# Designing a minibinder for a Microbispora DUF3800 protein

The target is a DUF3800 domain-containing protein from Microbispora.

Target sequence: MALLAFIDESMRRRSGDAYVYALAAVLLEEHVCAELRERMLGLRVGRSQTIHWRDESPARHVLIAEAVARMPLRAMVVVDIYPENGKAERARRICLDRLLCELSQQKVETVCIETRDQWHDRRDRALVDALRGAGRVERGLRAQWRRSTDEPLLWLADVLVGSVVWWLGGEGESFDIIRQMIEFL

Starting binder, the first reference: MFKIKKVKNEKDLSPPVRKVYKAFMKEVAKAKPGKSFILSDPVKVKDPKTGKMIVVIFIKTRGKVYHLAD

Structure prediction before any mutation:
Amino acid sequence: MALLAFIDESMRRRSGDAYVYALAAVLLEEHVCAELRERMLGLRVGRSQTIHWRDESPARHVLIAEAVARMPLRAMVVVDIYPENGKAERARRICLDRLLCELSQQKVETVCIETRDQWHDRRDRALVDALRGAGRVERGLRAQWRRSTDEPLLWLADVLVGSVVWWLGGEGESFDIIRQMIEFL
Amino acid sequence: MFKIKKVKNEKDLSPPVRKVYKAFMKEVAKAKPGKSFILSDPVKVKDPKTGKMIVVIFIKTRGKVYHLAD
């Protein structure tokens, strides 16, 4: 049974001394993906073509979290806290390294990462290649970069990681609904 | 909204918050090797300066400890 992971990031400026970066993987068996895509599509409202946690109201956060809590999934989240603006790419490299190694140990066959742009995606690819070359992830692990508009399961990852980042900002109601699905690495 | 501050000296924490910090650091000492992110449960404490109940969370990541409080 093929195991897939869908990966998204979230970050938020914080008051005080620190910035928060988080990266989540939602782990799914291949046979449930079509149903879960349909369920994510069904959660859209109005003219929106995607679900994006940052753009949803607090009431929508709760509604979405309640729907996700009923889904057969688990998630892994890596969080980095850093004191200076402008270190998001370093935080991503640290978090993605940790996450990819764990996903490989879990025997995930394919990871799907939200595409950003050619420069950033090339850096992600370079990291995956380096981890394969170092023997830290399986050589057979496939990585794909997809647009959020083309893959509703990336919205699922956005929900999970967004709930964590919102919780760290003091808005924890939605996180409390789905927290038992999340393993922090 | 939580404010996140690096814990530089435990004496900078109020006594009720410091008690939570010390309990957290005991849990940190028990953590499995290789765990890079350690998070406390939220704890409500009374802020002695304002008299208000506040929620406190401690996080350890990358060798540093952070205090989250509302």

All structures and effects on binding are computed, not measured.

## Binder loops and the second strand

Design 1. The binder's loop residue Arg62 forms a salt bridge with target Asp80, touches Ile94 and lies near the like-charged Arg90. Arg62His would impair predicted recognition: true?

Result: Not true; predicted recognition holds steady, and the reference stays. Histidine still touches Asp80 and Ile94, and less repulsion may offset the lost salt bridge.

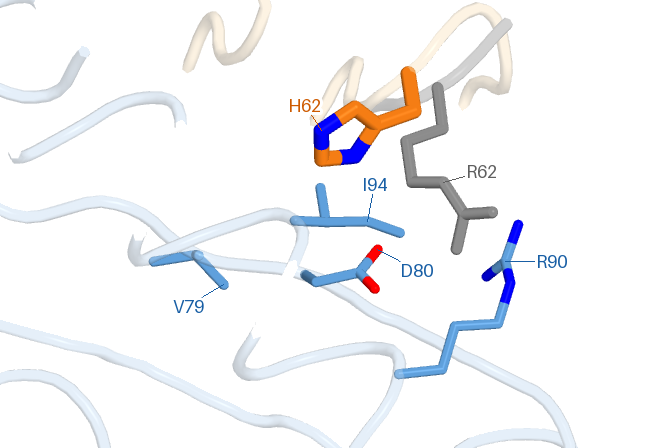
Arg62His, with the old side chain gray, the new one orange, and target Val79, Asp80, Arg90 and Ile94 blue. These views use one predicted model apiece and draw its polar contacts as dashes; the text follows the consensus of the predictions, so the two can differ.

Design 2. Phe37, in the binder's second strand, rests against target Val79 and Phe184. Would you expect Phe37Ile to destabilise the complex?

Result: No, predicted stability is about the same, so Phe37 stays. Isoleucine keeps both contacts and adds a backbone hydrogen bond to target Leu185. An aromatic ring seems optional here.

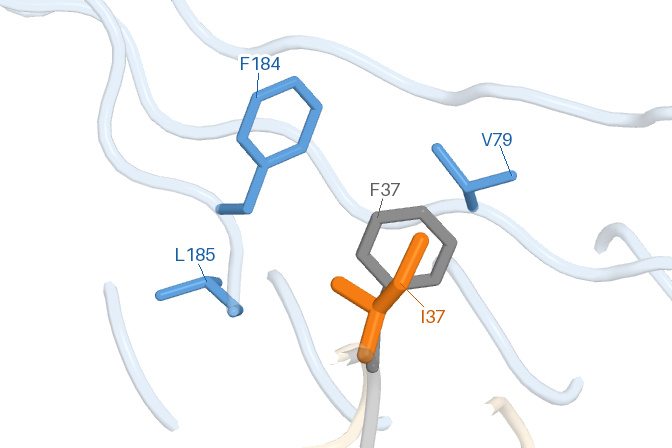
Phe37Ile beside target Val79, Phe184 and Leu185.

Design 3. The binder's loop residue Phe2 lies over target Leu168, Gly169 and Gly170, with a backbone hydrogen bond to Gly169. Does Phe2Gln leave predicted affinity intact?

Result: Yes, modelled affinity is intact, and the reference stands. Glutamine only grazes target Ser15 and Gly169, suggesting that the original contacts contribute little.

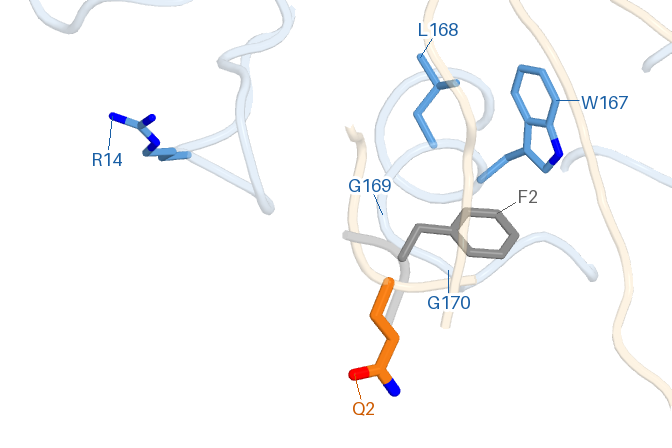
Phe2Gln near target Arg14 and the stretch from Trp167 to Gly170.

Design 4. Ser36, in a binder loop, hydrogen-bonds to the backbone of target Leu185. After Ser36Met, is the binder predicted to attach better?

Result: Yes, predicted attachment is far better, and this becomes the reference. Methionine bonds backbone to backbone with Leu185 and reaches target Val78, Asp80, Ile94 and Arg98, while binder Gly34 gains a hydrogen bond to Arg98. The long, nonpolar side chain probably fills space between target strand and helix.

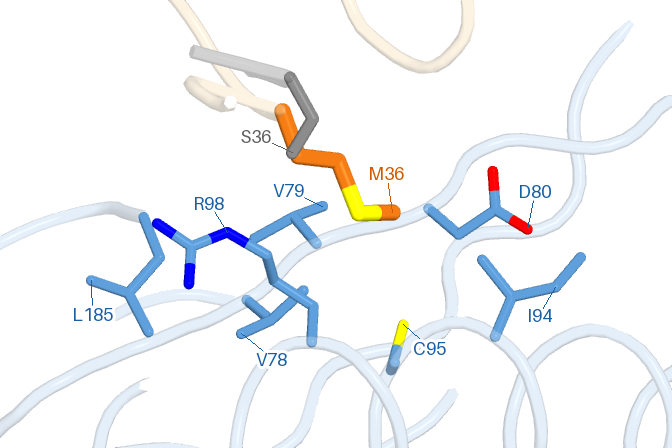
Ser36Met among target Val78, Asp80, Ile94, Arg98 and Leu185.

## Around target Leu168 and Leu185

Design 5. Ile59, in the binder's fourth strand, leans on target Ile81. Tighter or looser predicted binding after Ile59Val?

Result: Tighter, as modelled, and Val59 joins the reference. The smaller valine only brushes target Ile81 and Leu168, so the contacts do not explain the gain.

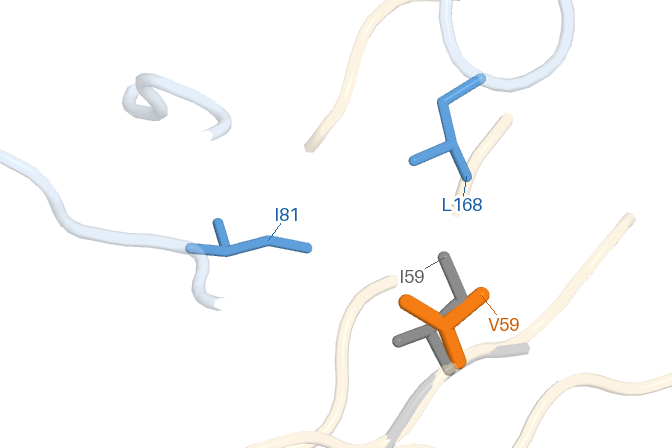
Ile59Val with target Ile81 and Leu168.

Design 6. Leu68, in the binder's fifth strand, meets Leu168 on a target helix. Would Leu68Met be preferred over the reference?

Result: No, the reference is predicted to bind better. Methionine still touches Leu168, but branched leucine may fit more closely. Binder Phe2 also loses its backbone bond to target Gly169, though that loss was harmless in design 3.

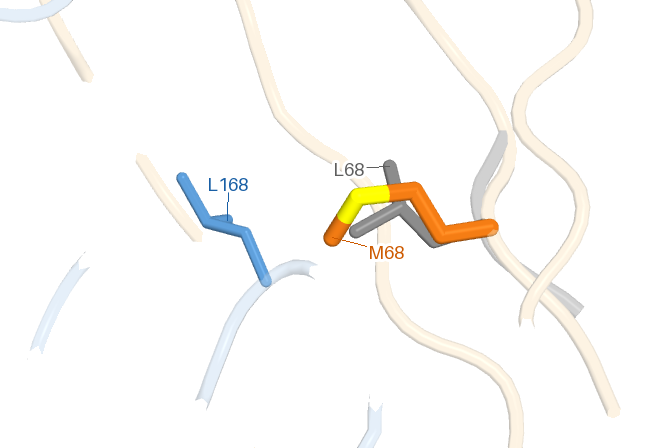
Leu68Met beside target Leu168.

Design 7. In the current reference, binder Phe2 touches target Gly169 and Gly170 and bonds to the Gly169 backbone. Phe2His would impair predicted recognition: true?

Result: Not true; computed recognition stays steady, and Phe2 remains. Histidine preserves these contacts, consistent with a position that is undemanding about its side chain.

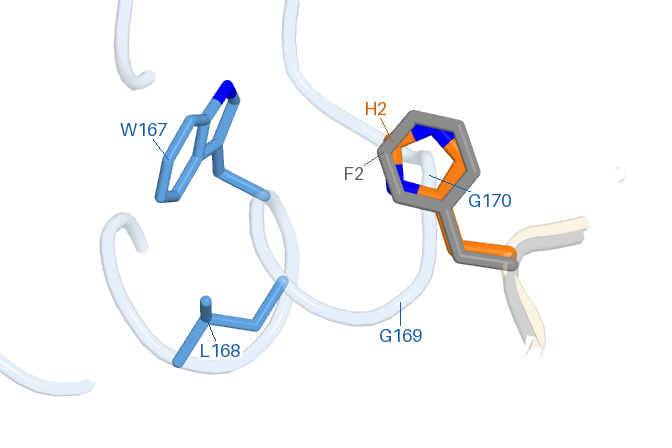
Phe2His alongside target Trp167, Leu168, Gly169 and Gly170.

Design 8. The side chain of binder Met36 spans target Val78, Asp80, Ile94 and Arg98. Would you expect Met36Leu to destabilise the complex?

Result: Yes, the complex is predicted to be less stable, so Met36 stays. Leucine retains Val78, Ile94 and the backbone bond to Leu185 but loses Asp80 and Arg98. Shape appears to matter as well as hydrophobicity.

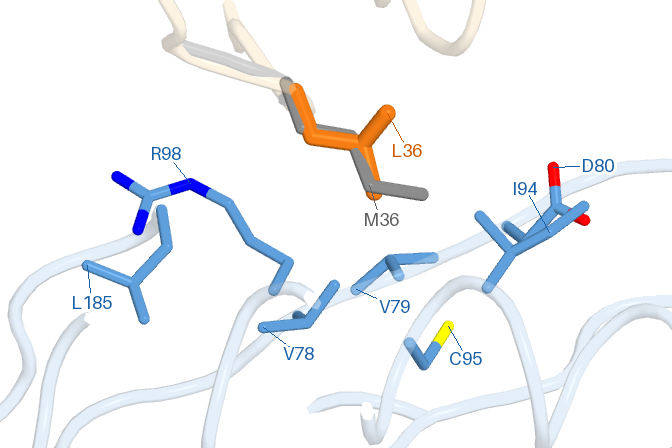
Met36Leu among target Val78, Asp80, Ile94, Arg98 and Leu185.

Design 9. Binder Leu68 makes a nonpolar contact with target Leu168. Does Leu68Ser leave predicted affinity intact?

Result: No, predicted affinity drops, and Leu68 is kept. Serine makes no lasting target contact, and backbone bonds from binder Phe2 and Ile4 to target Gly169 and Asp17, respectively, disappear. Serine is probably too short and polar to cover Leu168.

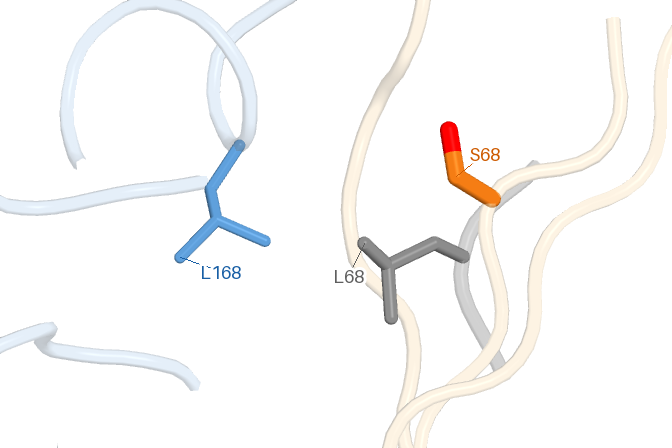
Leu68Ser with target Leu168.

## The first strand and the target's C-terminal region

Design 10. Ile4, in the binder's first strand, sits against target Arg14 and Ala18, with backbone bonds to Ser15 and Asp17. Could you say whether Ile4Asp improves predicted attachment?

Result: No, the binder is predicted to attach far less well, and Ile4 stays. Aspartate forms a salt bridge with Arg14 but gives up Ala18 and those backbone bonds. Binder Met36 and Thr61 also lose touch with target Asp80. A charge pair apparently cannot replace the nonpolar fit and backbone pairing.

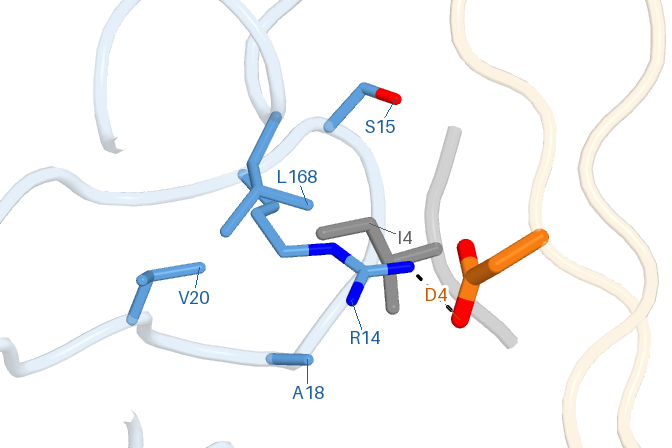
Ile4Asp near target Arg14, Ser15, Ala18, Val20 and Leu168.

Design 11. The binder's loop residue Lys35 hydrogen-bonds to the backbone of target Phe184. Tighter or looser predicted binding after Lys35Gly?

Result: Looser, as computed, so the reference holds. Glycine lacks that bond and only skims target Leu185. It may also make the loop carrying binder Met36 too flexible.

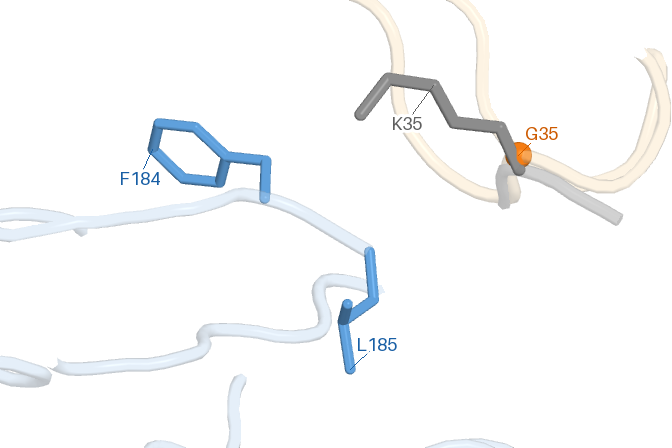
Lys35Gly beside target Phe184 and Leu185.

Design 12. Leu39, in the binder's second strand, contacts target Trp167 and Phe184. Would Leu39Pro be preferred over the reference?

Result: Yes, it is predicted to bind far better and becomes the reference. Proline keeps both aromatic partners, and binder Phe37 now reaches target Leu168. Proline often disrupts strands, but here its ring may hold the backbone in a favorable shape.

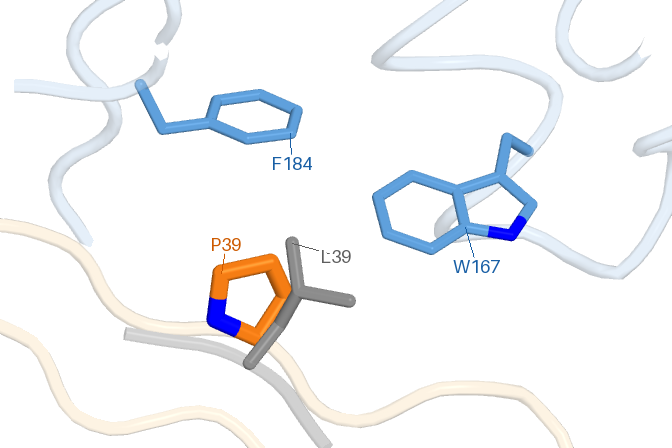
Leu39Pro with target Trp167 and Phe184.

Design 13. Ile57, in the binder's fourth strand, rests on target Trp167. Ile57Arg would impair predicted recognition: true?

Result: Not true; modelled recognition is much the same, and Ile57 remains. Arginine lies against target Trp167 and Leu168 and hydrogen-bonds to their backbones, while binder Phe2 loses its bond to Gly169. The cost of partly burying a charge may cancel the new bonds.

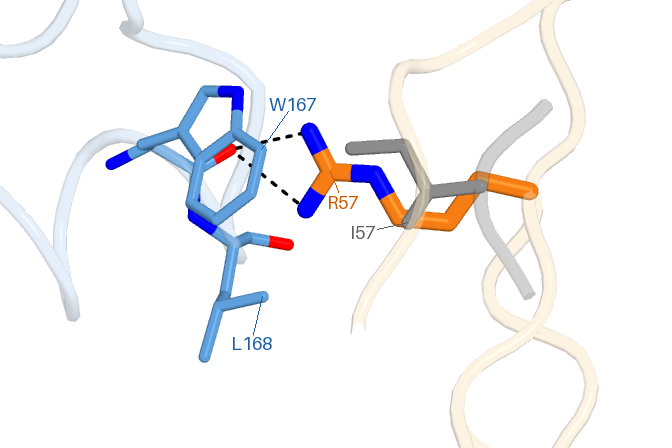
Ile57Arg beside target Trp167 and Leu168.

## The binder's N-terminus and central segment

Design 14. Met1, at the binder's tip, makes only glancing contact with target Gly169 and Glu171. Would you expect Met1His to destabilise the complex?

Result: No, computed stability is similar, and the reference stays. Histidine merely grazes Gly169, so this position probably contributes little.

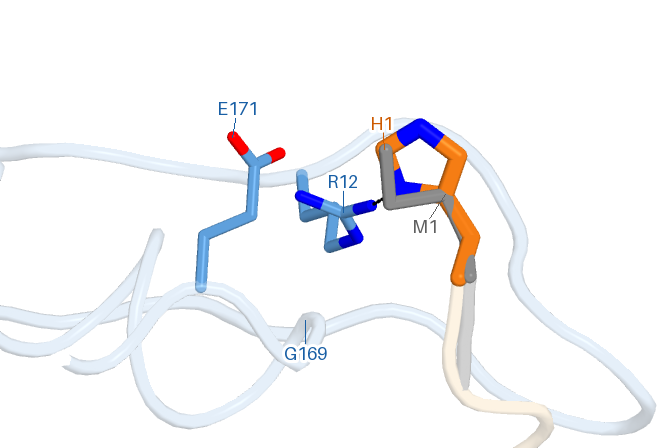
Met1His near target Arg12, Gly169 and Glu171.

Design 15. Binder Met36 still contacts target Val78, Asp80, Ile94 and Arg98. Does Met36Ile leave predicted affinity intact?

Result: Yes, predicted affinity holds, and Met36 is retained. Isoleucine keeps Val78, Arg98 and the backbone bond to Leu185 while losing Asp80 and Ile94. Since leucine lost Arg98 and fared worse, spanning Val78 and Arg98 may be what counts, although leucine was compared with an earlier reference.

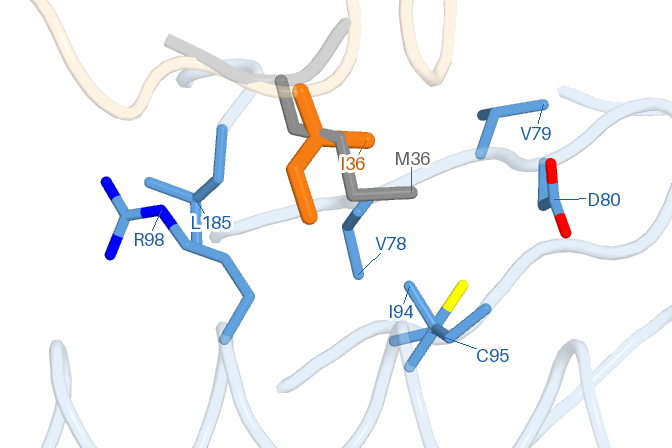
Met36Ile among target Val78, Asp80, Ile94, Arg98 and Leu185.

Design 16. Lys5, in the binder's first strand, lightly brushes target Asp17. After Lys5Thr, is the binder predicted to attach better?

Result: No, predicted attachment is about as before, so Lys5 stays. Threonine makes the same faint contact, suggesting that a positive charge adds little here.

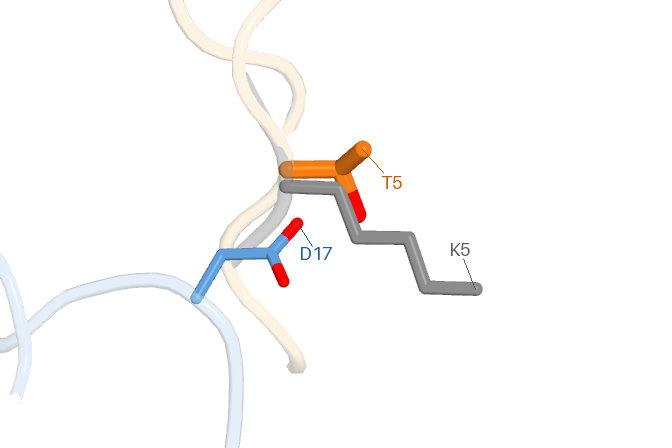
Lys5Thr beside target Asp17.

Design 17. Binder Phe37 now nestles against target Val79, Leu168 and Phe184, with a backbone bond to Leu185. Tighter or looser predicted binding after Phe37Trp?

Result: Far looser, as modelled, and Phe37 is kept. Tryptophan retains those contacts and adds target Ile81, but binder Thr61 and Arg62 no longer sit closely against target Asp80. The larger ring may wedge that neighboring patch apart.

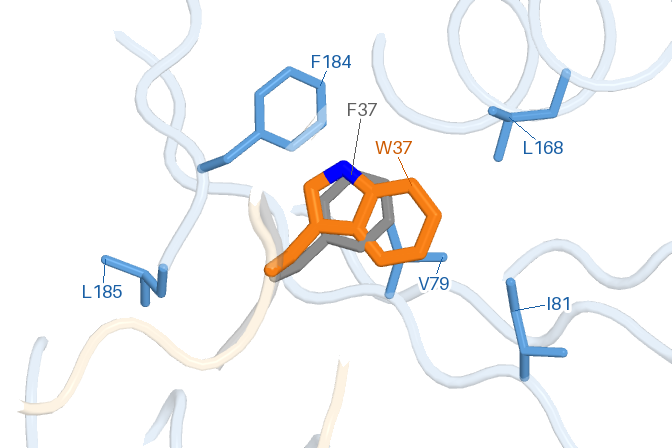
Phe37Trp with target Val79, Ile81, Leu168, Phe184 and Leu185.

## What the target wants from a binder

The best overall is design 12, which carries Ser36Met + Leu39Pro + Ile59Val and is predicted to bind far better than the start.

Final sequence: MFKIKKVKNEKDLSPPVRKVYKAFMKEVAKAKPGKMFIPSDPVKVKDPKTGKMIVVIFVKTRGKVYHLAD

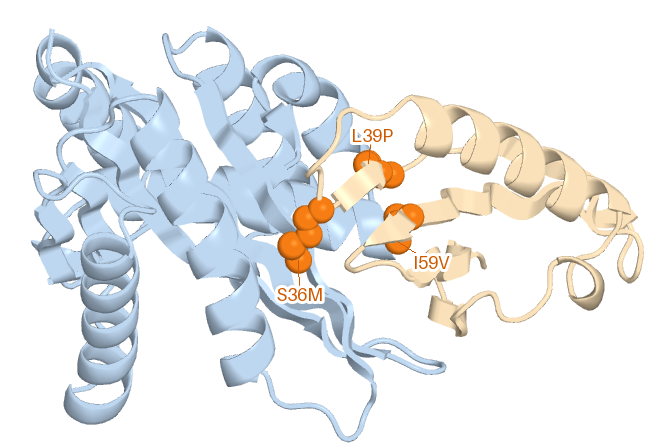
The final complex, with the target pale blue, the binder pale orange and side chains that differ from the start as orange spheres.

The predictions favor well-fitted nonpolar side chains supported by hydrogen bonds to the target's backbone. At binder position 36, they favor methionine or isoleucine, spanning target Val78 and Arg98. Position 37 suits phenylalanine, or isoleucine in the starting design, against target Val79 and Phe184, and position 39 suits proline against target Trp167 and Phe184. Around this core, they favor isoleucine at binder position 4, lysine at 35, valine at 59 and leucine at 68.

Binder positions 1, 2, 5, 57 and 62 tolerate the changes tried, without predicted gain. The predictions argue against aspartate at 4, glycine at 35, serine or leucine at 36, bulky tryptophan at 37, and serine or methionine at 68. On this surface, they reward shape more than an added salt bridge or extra bulk.